# Designing a minibinder against Bradyrhizobium FlgN

The target is the flagellar protein FlgN from Bradyrhizobium.

Target sequence: MSGNTDLESKVVAAIRQYREALTRVEHLEREDSDAHRALTRTLVDLRRAMRGEAAPNLKDSLFETGATVVARSDEARNALVEATAKLESARLALAALERQLGYIPEVSMGRITNRHRRLV

Starting binder sequence: GAKEEVAEVEKMLAEVAANPNPKDQDFYALADAFIDVGKKYPDDKEVKQQIFEIIKGYFRTFKEKQ

Modelled complex:
Amino acid sequence: MSGNTDLESKVVAAIRQYREALTRVEHLEREDSDAHRALTRTLVDLRRAMRGEAAPNLKDSLFETGATVVARSDEARNALVEATAKLESARLALAALERQLGYIPEVSMGRITNRHRRLV
Amino acid sequence: GAKEEVAEVEKMLAEVAANPNPKDQDFYALADAFIDVGKKYPDDKEVKQQIFEIIKGYFRTFKEKQ
């Protein structure tokens, strides 16, 4: 009587954990993408400053900005290692529960299927 | 091709990193090279990623040389 309801509750919880892990990965990917754009802009500004023979303090400021953006990228990429491992673990846990249940609760099927295509 | 041009830019960075007293113009030439390769292969995802990693190395190299 309670076995199927307990298993469905575990599947719902696993879906939530998967969605949370996915949201975390997407957030970190955006942070790294933002750092890439900031670094590219900093490089362009630096080239312009060097061609125009800008004051030394402007060039130093641009190099410090670049170093800060590098640190942001490295932090996001390091966090992505753990976040993607958690996402894969959540995916595998969900897949194992799906096999036990024999179906996926309808409310979550579309989102999970679409995200798996994007992750590959 | 693109692979050889990226490798050349990496070599230029390595030469500046090995120089104990690089001049400002050495960093200028690197910045020019990164931007030019990026402009030449704007739709190549692998080149973009490789150039991004080299640009990170560029800013690290400058910080080390201060």

Every structure and binding outcome described here is computed rather than measured.

## Along the binder's third helix

What does Lys56Met do in helix 3 of the starting design, our first parent? Predicted binding is reduced. The lysine lies against target Val70, hydrogen-bonds to Ser73 and forms a salt bridge with Asp74, although the like-charged Arg77 is nearby. Methionine cannot replace those polar interactions, a plausible cause, but the variant gives no reliable model to inspect.

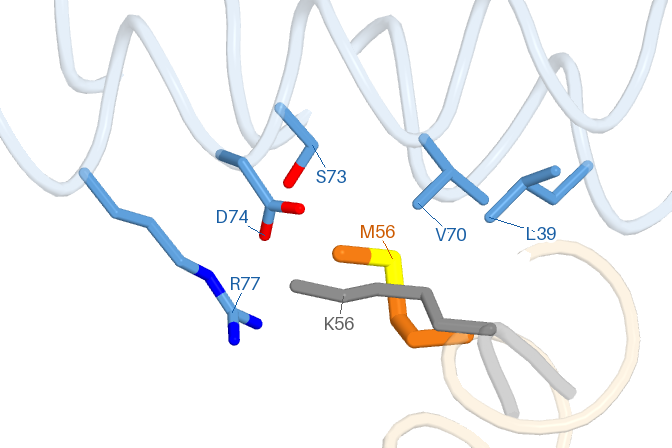
Lys56Met, with the old side chain in gray, the new one in orange and target residues including Val70, Ser73 and Asp74 in blue. Throughout, dashed lines are the polar contacts of just the one model drawn; the text counts only contacts that most of the models share.

How does Lys56Ile fare? It is strongly disfavored by the calculation. Again the binder cannot be placed with confidence. Isoleucine also lacks the charge, and its branch near the backbone may fit here less easily than flexible methionine.

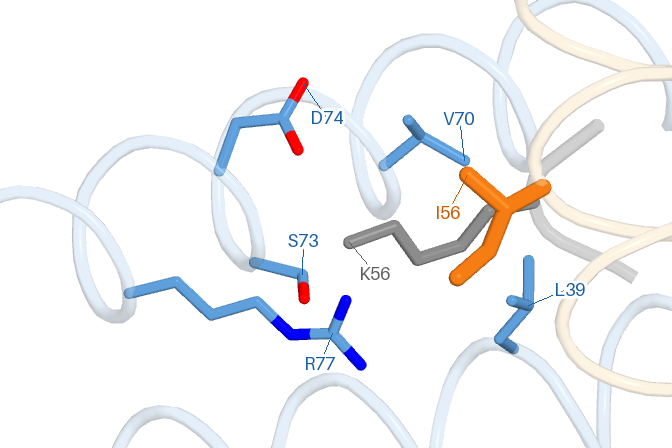
Lys56Ile beside target Val70, Ser73, Asp74 and Arg77.

What follows from Phe62His, near the end of the same helix? Predicted binding is greatly improved, and this variant becomes the parent. Either ring rests against target Phe63, and binder Lys56 now also packs against target Ser73. A smaller, more polar ring may suit this spot, but the contacts do not explain so large an effect.

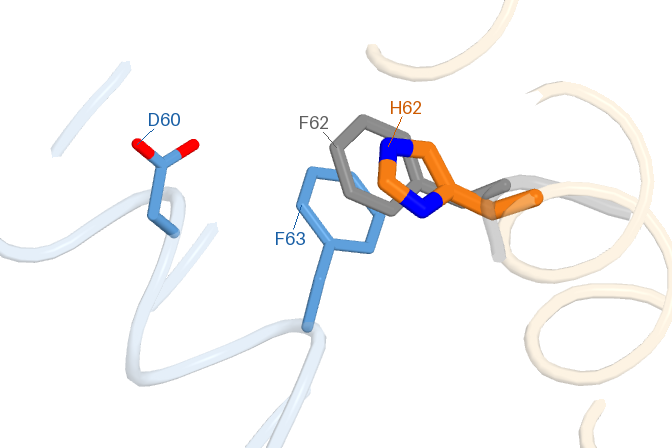
Phe62His with target Asp60 and Phe63.

With His62 in place, what is the effect of Lys56Leu? It is predicted to impair binding severely. Leucine still touches target Val70 but gives up Ser73 and Asp74, and binder Phe59 loses contact with target Leu46. All three hydrophobic replacements fare worse than lysine, which suggests that its charged tip matters more than any relief from repulsion by target Arg77.

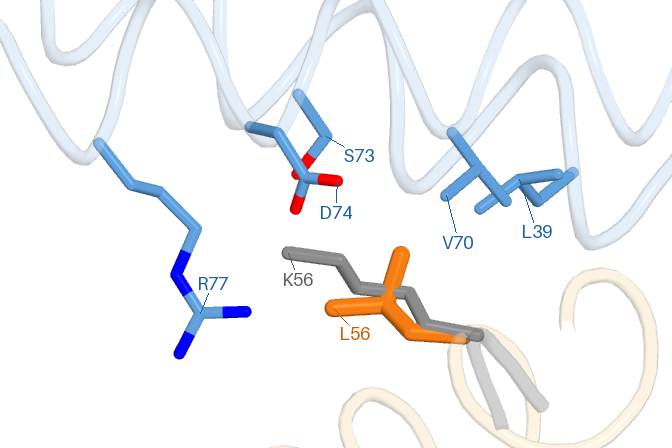
Lys56Leu facing target Val70, Ser73 and Asp74.

## Across both contact helices

What happens when Tyr28Leu + Ile55Met changes helices 2 and 3 together? The pair is favored by the calculation and is carried forward. Tyr28 touches target Met50 and Lys59, hydrogen-bonding to the latter, whereas Leu28 lies against Arg47, Met50 and Arg51, perhaps using the nonpolar stems of the arginines. Met55 keeps isoleucine's contacts with target Leu39 and Leu43, while binder Ile35 loses touch with Leu43. Neither substitution is tested alone, so the credit cannot be assigned.

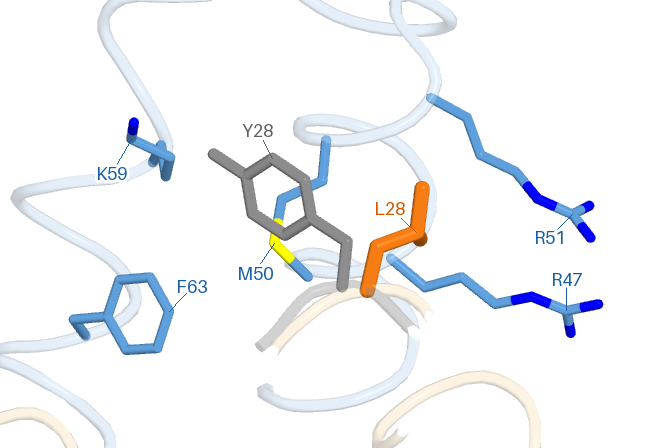
Tyr28Leu among target Arg47, Met50, Arg51 and Lys59.

## The charged and polar positions

Does Asp36Asn + Lys48Arg make a difference? Predicted binding is essentially unchanged, and the parent stays. Position 36, in helix 2, has no persistent target contact in either model. At position 48, in helix 3, lysine and arginine both merely graze target His36, so there seems little to gain or lose.

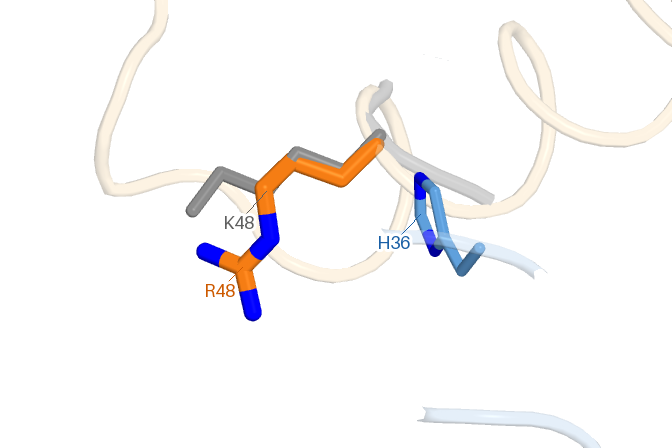
Lys48Arg near target His36.

How does the calculation treat Arg60Tyr in helix 3? The substitution is disfavored. Arginine leans on target Val70 and forms a salt bridge with Asp74, while tyrosine finds no lasting partner. Binder Lys56 also loses its packing against target Ser73. As at position 56, the surface around target Asp74 appears to prefer a long, positive side chain.

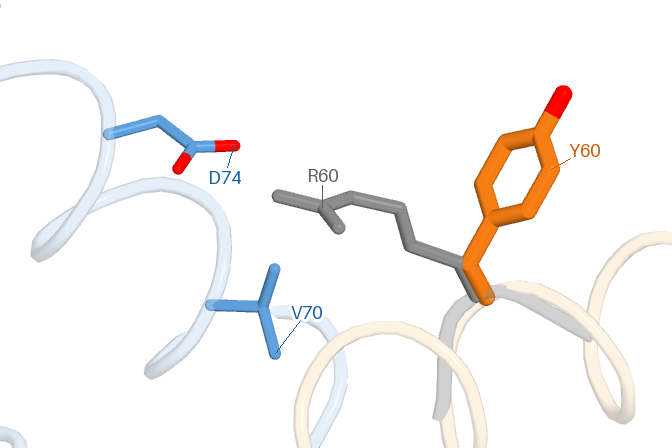
Arg60Tyr with target Val70 and Asp74.

What comes of Asp32Glu + Lys39Glu in helix 2? This step leaves predicted binding about the same and is not kept. Binder Glu32 preserves the salt bridges to target Arg47 and Arg51 and adds packing against Arg47. Glu39 removes a positive charge from near that arginine but makes no steady contact, so the original repulsion may cost little.

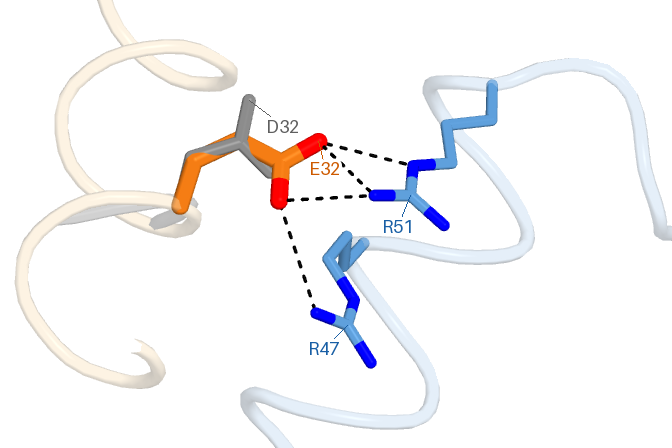
The binder's Asp32Glu beside target Arg47 and Arg51.

And Asp32Glu alone? Predicted binding again holds level, and the parent retains aspartate. The same salt bridges and added packing appear, suggesting that either length of acidic side chain serves the target's arginines. Comparison with the previous step also implies that Lys39Glu does little.

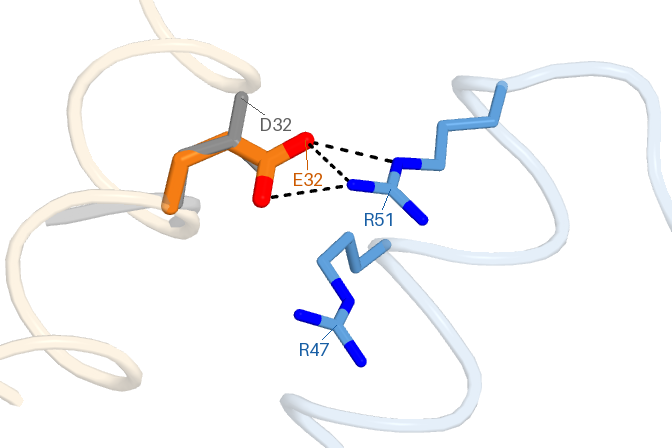
Asp32Glu on the binder, with target Arg47 and Arg51.

## The hydrophobic center and its borders

What does Phe52Ile do in helix 3? It has no clear effect on predicted binding and is not adopted. Phenylalanine covers target Ala35, His36 and Leu39, while isoleucine reaches only His36. Helix 2 adjusts too: binder Ile35 trades target Val44 for Leu43, and binder Leu28 and Ala31 lose target Arg47 and Leu43, respectively. The ring's broader coverage appears dispensable.

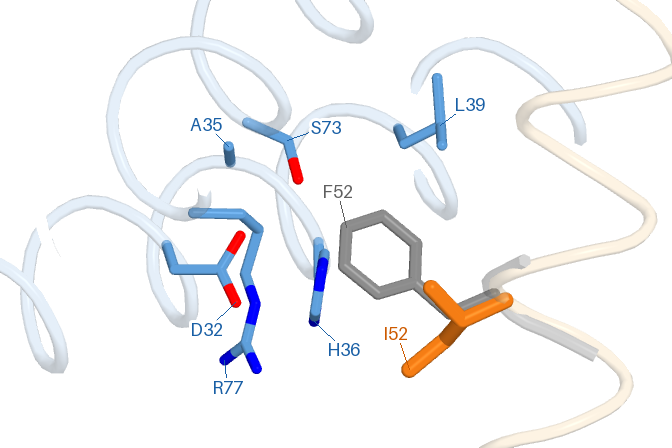
Phe52Ile opposite target Ala35, His36 and Leu39.

How does Phe52Tyr compare with the parent? The calculation neither favors nor disfavors it, so Phe52 remains. Tyrosine keeps the ring contacts and extends them to target Asp32. It also hydrogen-bonds to the target's Asp32 and Ser73 and to its backbone at Asp32 and His36. These bonds may only repay the cost of taking the hydroxyl out of water.

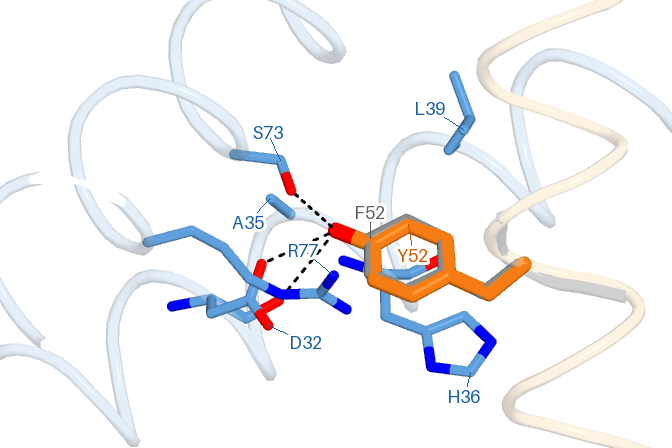
Phe52Tyr with target Asp32, Ala35, His36, Leu39 and Ser73.

What is the result of Phe34Val in helix 2? It is predicted to improve binding and joins the parent. Valine touches target Leu43 just as phenylalanine does, and binder Ile35 regains its contact with that leucine. The smaller side chain may let its neighbors settle more comfortably against the target.

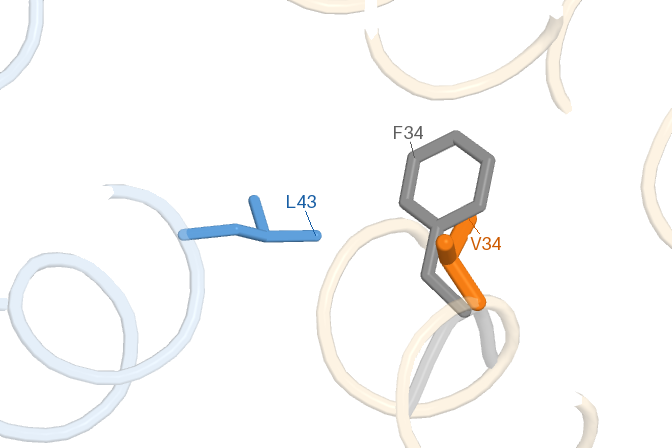
Phe34Val next to target Leu43.

Where does Ala31Ile + Met55Tyr, in helices 2 and 3, lead? Predicted binding is reduced, and the pair is dropped. Ile31 reaches beyond target Leu43 to Leu46 and Arg47. Tyr55 adds target His36 to methionine's Leu39, Thr40 and Leu43, and binder Phe52 gains target Arg77. However, binder Asp24 and Val34 lose their packing against target Lys59 and Leu43, respectively. The added bulk may disturb the overall fit, though either substitution could be responsible.

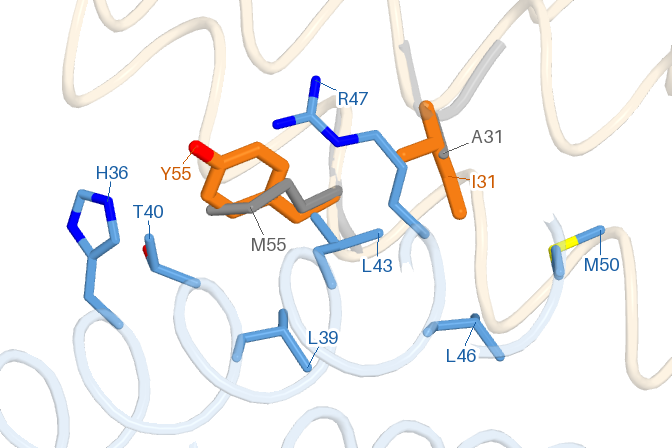
Ala31Ile + Met55Tyr along target His36, Leu39, Thr40, Leu43, Leu46 and Arg47.

What about Glu53Asn + Lys63Phe in helix 3? Predicted binding is much the same, and the parent stands. Asn53 exchanges a salt bridge with target Arg77 for a hydrogen bond. Phe63 sits against target Ala67, which lysine only brushes, while binder Arg60 loses its packing against target Val70. These effects may cancel, or each may be small.

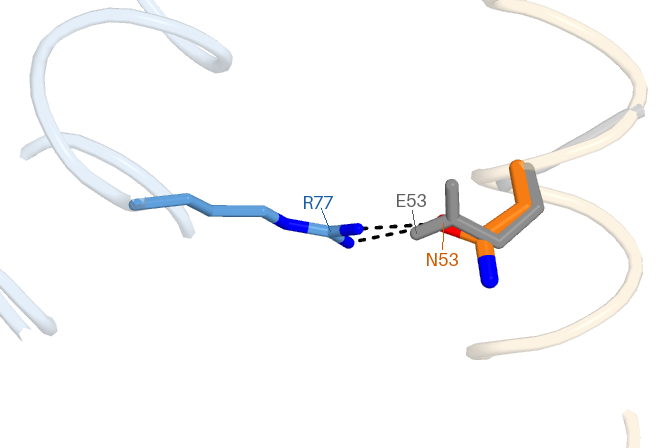
Glu53Asn beside target Arg77.

Does Tyr58Phe, also in helix 3, alter the prediction? The calculation shows no real preference, so tyrosine stays. Both rings contact target Leu43, Leu46 and Phe63, which suggests that the hydroxyl contributes little on this nonpolar patch.

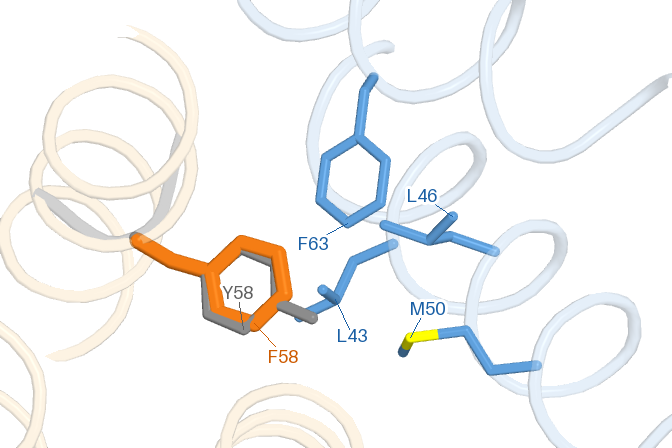
Tyr58Phe among target Leu43, Leu46, Met50 and Phe63.

How does Phe52Tyr behave now that the parent carries Val34? Once more, predicted binding is about unchanged, and the substitution is left out. Phenylalanine here already touches target Asp32, Ala35, His36 and Leu39. Tyrosine adds the same hydrogen bonds as before, plus packing against target Arg77. In both backgrounds, extra contacts bring no clear computed benefit.

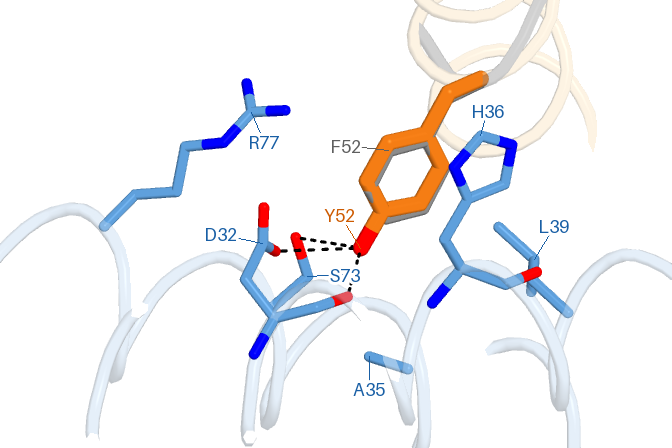
Phe52Tyr with target Asp32, His36, Ser73 and Arg77.

## The interface as a whole

The best design carries Tyr28Leu + Phe34Val + Ile55Met + Phe62His. Its interface is modelled with confidence, and its predicted binding is greatly improved over the start.

Final binder sequence: GAKEEVAEVEKMLAEVAANPNPKDQDFLALADAVIDVGKKYPDDKEVKQQIFEIMKGYFRTHKEKQ

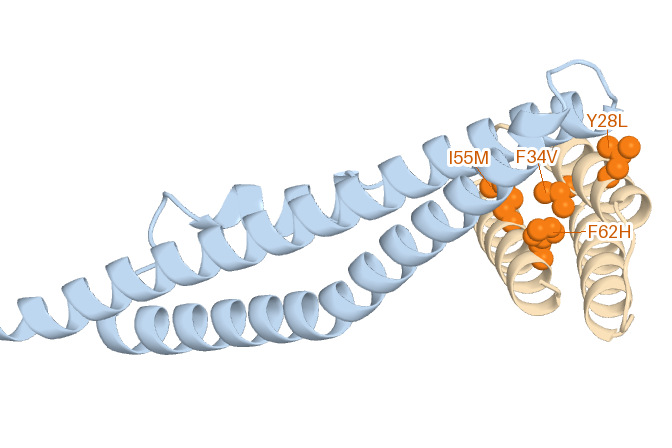
The final complex, with the target in pale blue, the binder in pale orange and the side chains that differ from the start as orange spheres.

The predictions favor a nonpolar face over the target's Leu39, Leu43, Leu46 and Phe63, supplied by binder Ala31, Val34, Ile35, Met55, Tyr58 and Phe59. Fit seems to count for more than bulk. In the binder, valine is preferred to phenylalanine at 34, histidine is strongly preferred to phenylalanine at 62, and Leu28 and Met55 are favored as a pair. Position 58 accepts tyrosine or phenylalanine, and position 52 accepts either of these or isoleucine.

Around that face, the favored design matches the target's charges. Binder Lys56 and Arg60 pair with target Asp74, and either acidic residue at binder position 32 meets target Arg47 and Arg51. Binder Asp24, Asp36 and Glu53 form further salt bridges with target Lys59, Arg47 and Arg77, respectively, though no step shows these to be essential.

The predictions argue against replacing binder Lys56 or Arg60 with hydrophobic or aromatic side chains, and against enlarging positions 31 and 55 together. They also caution against choosing a substitution simply because it adds contacts.